The target is large ribosomal subunit protein bL21 from a Planctomycetota bacterium.

Target sequence: MYAVVMDRNRQHRVSEGDSILLDFNEAWETGQEVVLDQVSLVGGKETRIGTPLVEGARVVLEILGEEDGRKIVVGKFRRRKNYRRKIGFRPKFVRARVKAIEA

Starting binder: SLEIDYNPNMSVQQMENFLRVMIMELEERIRSGESPSELRRVARVMMRGVRQVERNVRRTGMSSRELMRLLRELKRRLRKILQ

Backbone model:
Amino acid sequence: MYAVVMDRNRQHRVSEGDSILLDFNEAWETGQEVVLDQVSLVGGKETRIGTPLVEGARVVLEILGEEDGRKIVVGKFRRRKNYRRKIGFRPKFVRARVKAIEA
Amino acid sequence: SLEIDYNPNMSVQQMENFLRVMIMELEERIRSGESPSELRRVARVMMRGVRQVERNVRRTGMSSRELMRLLRELKRRLRKILQ
Repeated sequence: MYAVVMDRNRQHRVSEGDSILLDFNEAWETGQEVVLDQVSLVGGKETRIGTPLVEGARVVLEILGEEDGRKIVVGKFRRRKNYRRKIGFRPKFVRARVKAIEA
Repeated sequence: SLEIDYNPNMSVQQMENFLRVMIMELEERIRSGESPSELRRVARVMMRGVRQVERNVRRTGMSSRELMRLLRELKRRLRKILQ
């Protein structure tokens, strides 16, 4: 059984036992159980696509911890004379384990 | 089998997500090696979903550049399968 779950306008295709990365959420702590109920698809022998959601479907996560993403460098479009600047940041993610898909 | 019960009250963003989910599911079925006959059956169901989105856009006038891009992309893929 697999599902597509929505979290903050991002779709995650998941199966039970998967380790997935989600956008950082400061309300989520390591060890916490989080339920995502914005399920747009449940797949298996019979696949249901929601319009917009599959009623009664849930994805249960266990938060494993925070992870920093790879550094993203954004260059400026115009060069200034005798000046170059790189702008970089590391996006934050949360690693979670998919404990259950309930449908 | 694939089941879609179309909802005419979806927002533009919900229609975009609906199309993204169909593209994702189509890609997964191709990757996993589903037979051509099963892919055609799925494509016929998805095409009905596409037609309902198009009807909703015509009825309401509500659309976006991204929604139209997703419609064109999914239609292109489905038509290729249905040839």

All structures and effects on binding described here come from a structure prediction model, and none has been measured in the lab.

The first variant carries E28W, and it outperforms the starting binder in silico. E28, in the binder's first helix, lies against target R13 and forms a salt bridge with it. Tryptophan gives up the charge pairing but keeps the contact. A broad aromatic ring is a good partner for arginine, which may more than repay the lost bridge. This variant becomes the reference, the design that new mutations are made on and compared with.

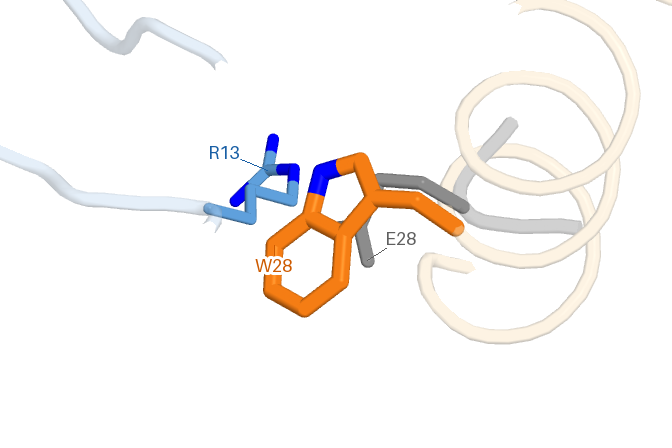
E28W beside target R13, with the old side chain in gray, the new one in orange and the target in blue. Only one of the repeated predictions is pictured each time, with dashes for its possible hydrogen bonds; the text follows the consensus of the predictions, so the two can differ.

With E3T, N7R, M10E and E25K together, predicted affinity falls sharply. The model cannot place this binder with confidence, so only the old contacts offer clues. Binder loop residues N7 and M10 normally rest on target T51, while binder E25 hydrogen-bonds to target Y2. Putting charges into that loop and reversing the one at position 25 could each do harm.

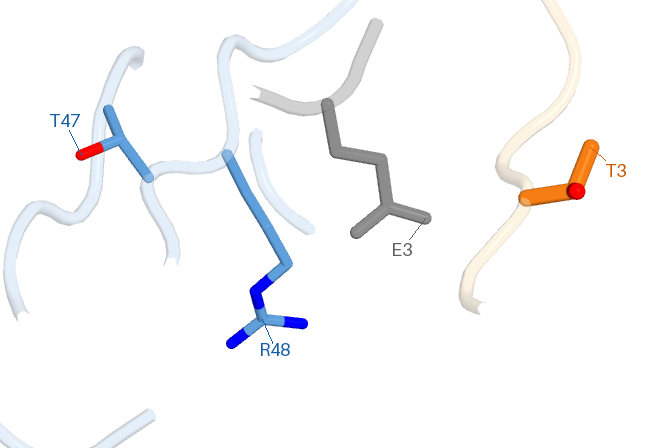
E3T near target T47 and R48, with the variant laid onto the reference pose.

Combining L2Y, D5V, F18A and M24Q gives a variant that is far inferior by the score. Its placement is unreliable too. In the reference, binder L2 and F18 both touch target I49, D5 has a backbone hydrogen bond with target T51, and M24 covers target V4 and Q11. Disrupted hydrophobic packing is a reasonable guess, though no one mutation can be blamed.

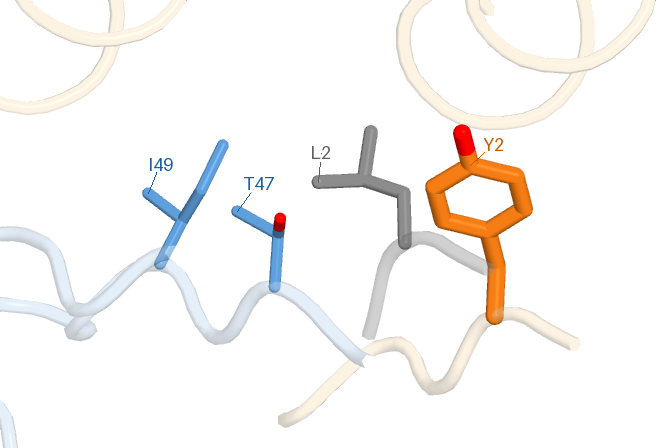
L2Y superimposed on the reference pose, with target T47 and I49.

E3R is next paired with R29H, and predicted binding is reduced. On the binder's strand, arginine removes a negative charge close to target E46 and keeps the backbone hydrogen bonds to target T47 and I49. In the first helix, however, the shorter histidine loses the hydrogen bond from R29 to target T47. That loss may outweigh any relief of repulsion.

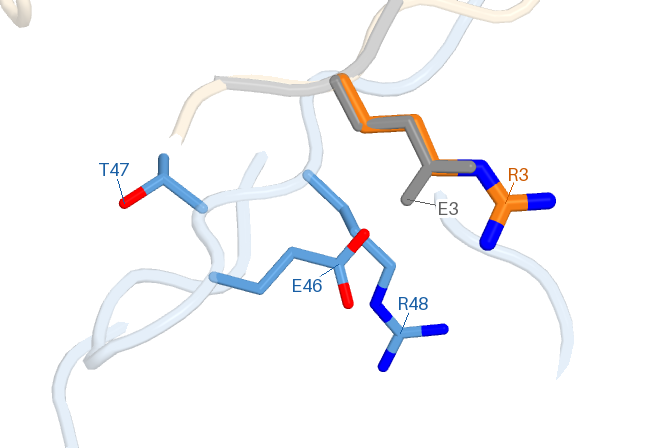
E3R with target E46, T47 and R48.

L2I, E3K, V21T and W28E leave predicted binding about the same. Binder I2 holds on to target I49 but not T47, K3 ends the like-charge pairing with target E46, and E28 restores the salt bridge to target R13. Binder T21 adds hydrogen bonds to target Q11 and S40, and N17 settles against target M6. Since the helpful tryptophan is gone, the other mutations may together be compensating. The reference still carries only E28W.

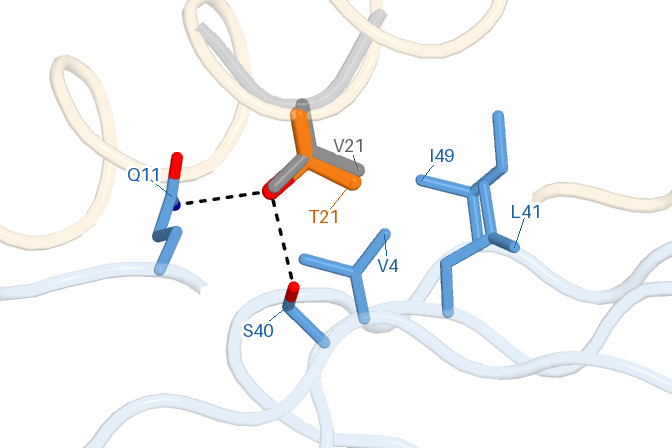
V21T among target V4, Q11, S40, L41 and I49.

On its own, L2Y underperforms in silico by a wide margin. The binder's leucine touches both T47 and I49 on the target strand, whereas tyrosine touches only T47. The unfavorable approach of binder E3 to target E46 also disappears, without rescuing the variant. The large, hydroxyl-tipped ring probably fits poorly where leucine meets target I49.

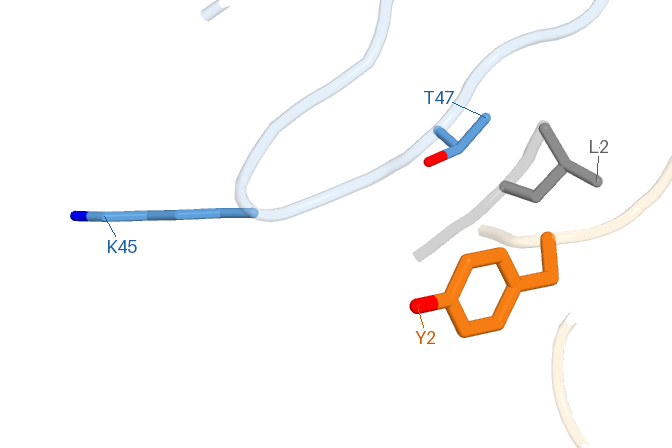
L2Y near target K45 and T47, with the old binder laid onto the new pose.

Predicted affinity falls when S1D, E3R, N7D and N17L are made together. Binder R3 now lies along target E46 and R48, and L17 meets target M6. But position 1 loses its backbone hydrogen bond to target K45, and D7 only grazes target T51, whose backbone N7 bonds to. Aspartate lacks asparagine's side-chain donor, so weaker anchoring in the loop and at the strand's tip may explain the result.

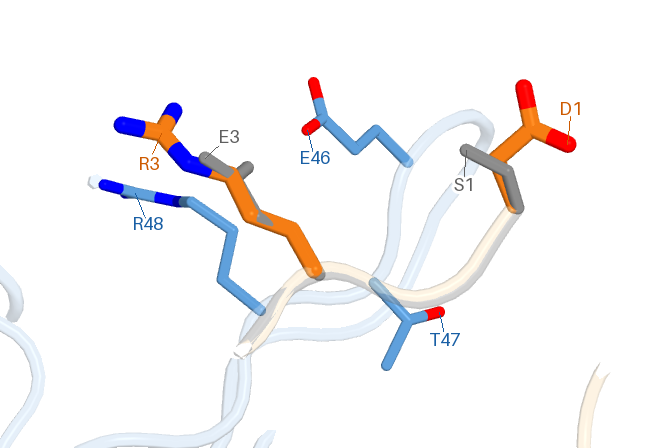
E3R and S1D with target E46, T47 and R48.

The variant with E3R and E73R is superior by the score. Binder R3 keeps the backbone pairing with target T47 and I49 and rests against target E46, replacing a like charge with an opposite one. Position 73, in the binder's third helix, has no lasting target contact before or after. E3R is thus the likelier contributor, but it is not isolated, and overall charge could also matter. Both mutations join E28W in the reference.

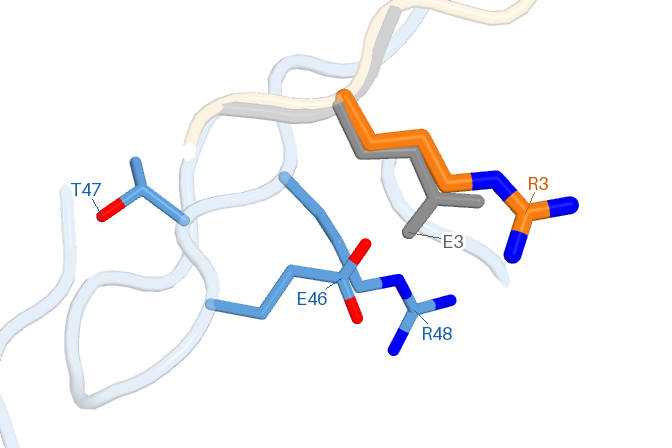
E3R alongside target E46, T47 and R48.

With F18H and E25Q, predicted binding is greatly reduced. Binder F18 spans target I49 and T51, while histidine lets go of I49 and hydrogen-bonds to the backbone of target G50. Binder Q25 still bonds to target Y2, but its packing shifts from Y2 and L41 to L41 and I49. Binder R3 also ends up near the positive target R48. The new polar contact seems a poor substitute for the original packing and charge arrangement.

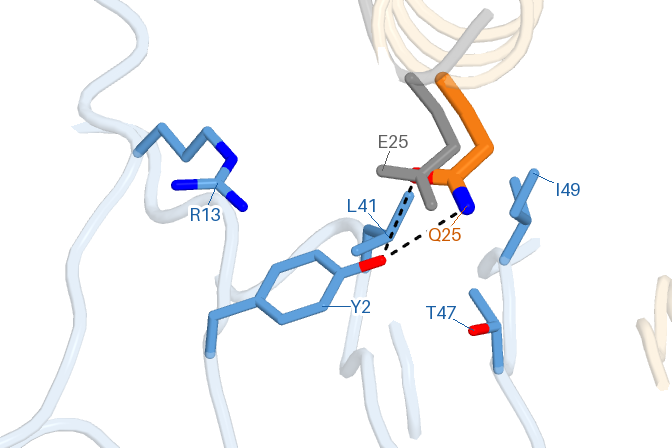
E25Q with target Y2, R13, L41, T47 and I49.

S1G, D5M, F18L and R29V together underperform in silico. Binder G1 preserves the backbone bonds to target K45 and T47, M5 adds one to target I49, and E25 gains a salt bridge with target R13. Against that, binder L18 no longer reaches target I49, and V29 cannot replace the arginine's hydrogen bond to target T47. These losses appear to count for more than the gains.

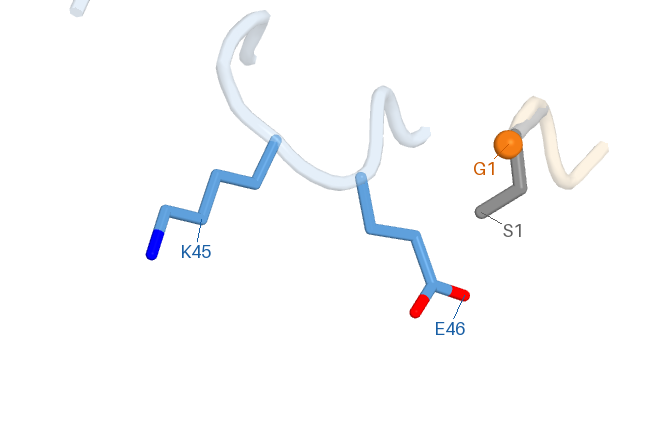
S1G next to target K45 and E46.

Y6M plus E25I is much inferior by the score, and the model finds no dependable docking for it. In the reference, binder Y6 only brushes target T51, whereas E25 bonds to target Y2 and sits against Y2 and L41. Isoleucine cannot make that hydrogen bond, so I suspect E25I, although Y6 might help shape the binder's loop.

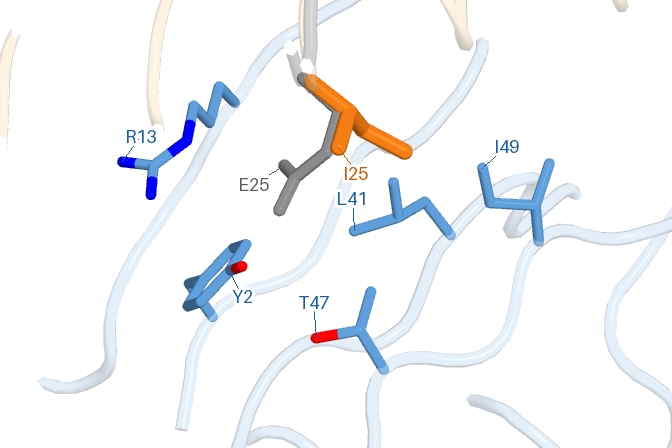
E25I overlaid on the reference pose, with target Y2, R13, L41, T47 and I49.

For the single mutation N17K, predicted affinity falls. Binder N17 makes only glancing contact with target M6 and Q11, and lysine keeps just the one with M6. Elsewhere, binder M22 gains contact with target I49. These small shifts do not explain the drop.

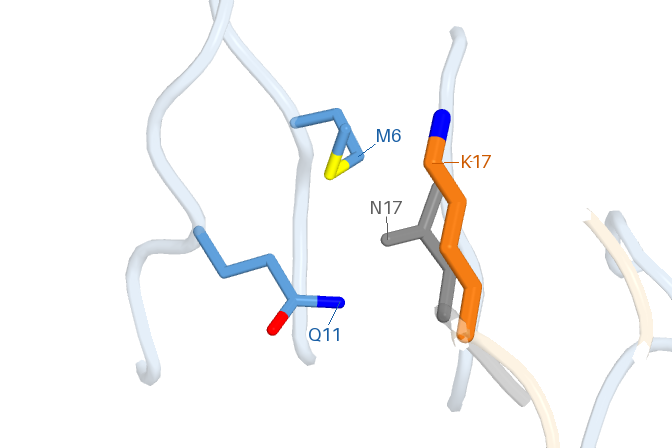
N17K with target M6 and Q11.

A variant bearing N7L, F18Y, R20G and R29N underperforms heavily in silico. Its binding mode is too uncertain to read new contacts from. The mutations replace the binder side chains that hydrogen-bond to target T51 and T47, and add a hydroxyl to the ring beside target I49. Binder R20 hardly reaches target Q11, but glycine there could destabilize the helix. Any of these might contribute.

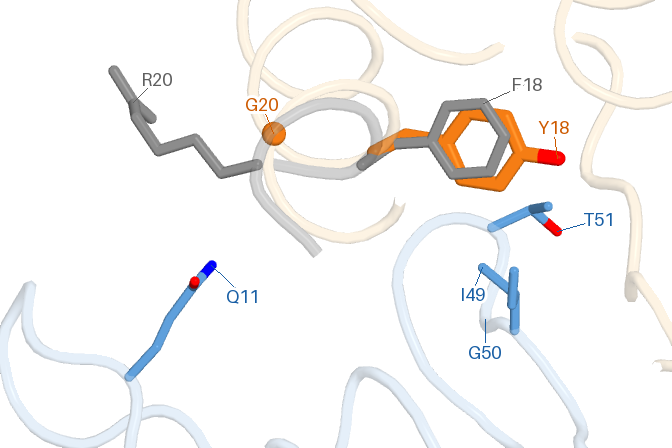
F18Y and R20G with target Q11, I49, G50 and T51.

Predicted binding is essentially unchanged by S32Q. Neither side chain at this position in the binder's first helix makes a persistent target contact, so swapping one polar residue for another plausibly matters little. The reference keeps serine.

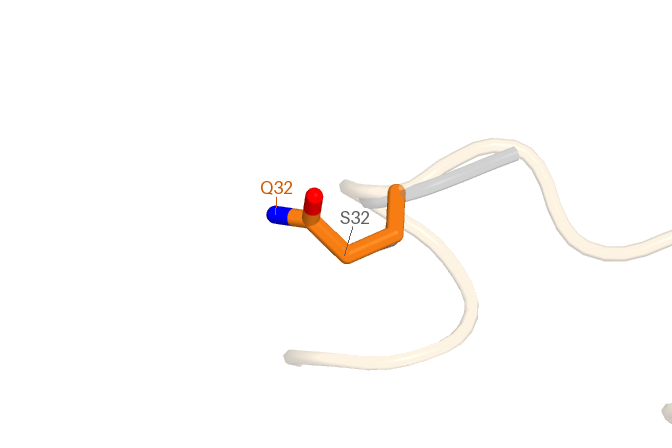
S32Q, with no target residue close enough to draw.

L2F alone is inferior by the score. Phenylalanine still touches target T47 and I49, and binder R3 gains a salt bridge to target E46, but binder I4 comes off target I49. The ring may keep its own contacts at its neighbor's expense. Taken with L2Y, this suggests that aromatic side chains are too bulky here.

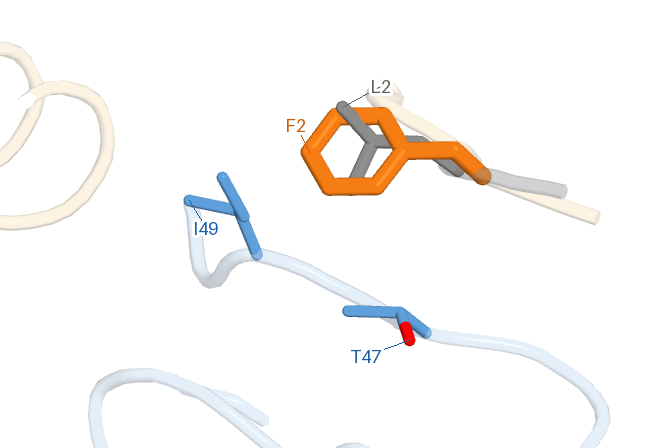
L2F against target T47 and I49.

With Q13R, Q14D, V21T and S37R, predicted affinity rises. Threonine is about the size of valine, so binder T21 stays against target L41 while gaining hydrogen bonds to target Q11 and S40. Binder N17 now meets target M6 and makes a backbone hydrogen bond with Q11, and binder M22 reaches target I49. The other mutated positions change little: 13 still skims target N9, 14 still rests on target P52, and 37, in the second helix, has no stable contact. V21T is the most plausible cause, but it is never tested alone. All four enter the reference.

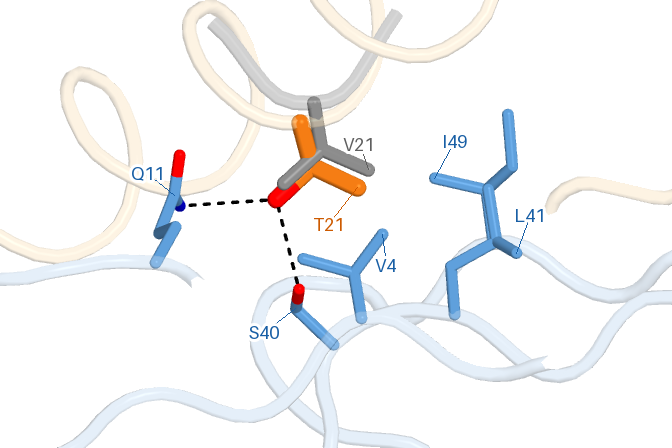
V21T surrounded by target V4, Q11, S40, L41 and I49.

Y6M, M10L, T21V and E25G sharply reduce predicted binding. No trustworthy complex emerges, so the explanation rests on the reference. Valine removes the binder hydroxyl that bonds to target Q11 and S40, and glycine removes the side chain that engages target Y2 and L41, perhaps loosening the helix as well. The two loop mutations near target T51 may add to the damage.

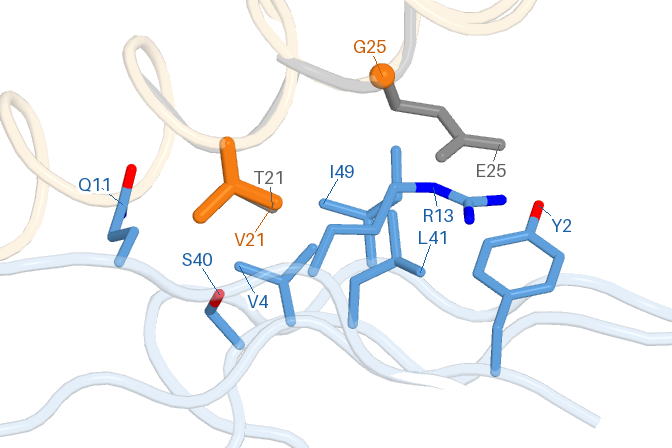
T21V and E25G laid onto the reference pose, with target Y2, V4, Q11, R13, S40, L41 and I49.

The best design overall carries E3R, Q13R, Q14D, V21T, E28W, S37R and E73R. It far outperforms the starting binder in silico, and its interface is predicted with confidence.

Final binder: SLRIDYNPNMSVRDMENFLRTMIMELEWRIRSGESPRELRRVARVMMRGVRQVERNVRRTGMSSRELMRLLRRLKRRLRKILQ

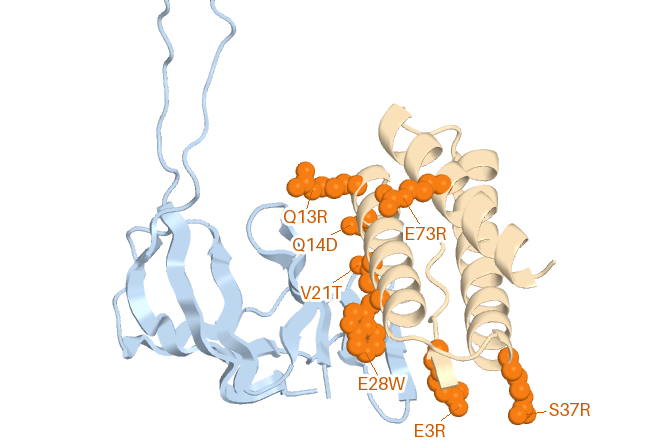
The whole final complex, with the target in pale blue, the binder in pale orange and side chains that differ from the start as orange spheres.

For this target, the predictions favor a binder whose first three residues pair backbone to backbone with target K45, T47 and I49. Around target I49 they favor a hydrophobic cluster of binder L2, I4, F18 and M22. Position 2 does best aliphatic, since each aromatic tried there lowers predicted affinity on its own. Arginine at position 3 suits the nearby target E46, although it does not rescue variants that lose hydrogen bonds elsewhere. In the binder's loop, D5, N7 and M10 hold target T51.

Along the first helix, the model prefers asparagine over lysine at 17, a small hydroxyl-bearing residue at 21 for target Q11 and S40, glutamate at 25 for target Y2, tryptophan at 28 against target R13, and arginine at 29 to reach target T47. It argues against replacing binder N7, F18, E25 or R29. Every variant that does so loses predicted affinity, always heavily when E25 is involved, though none of those four positions is tested in isolation.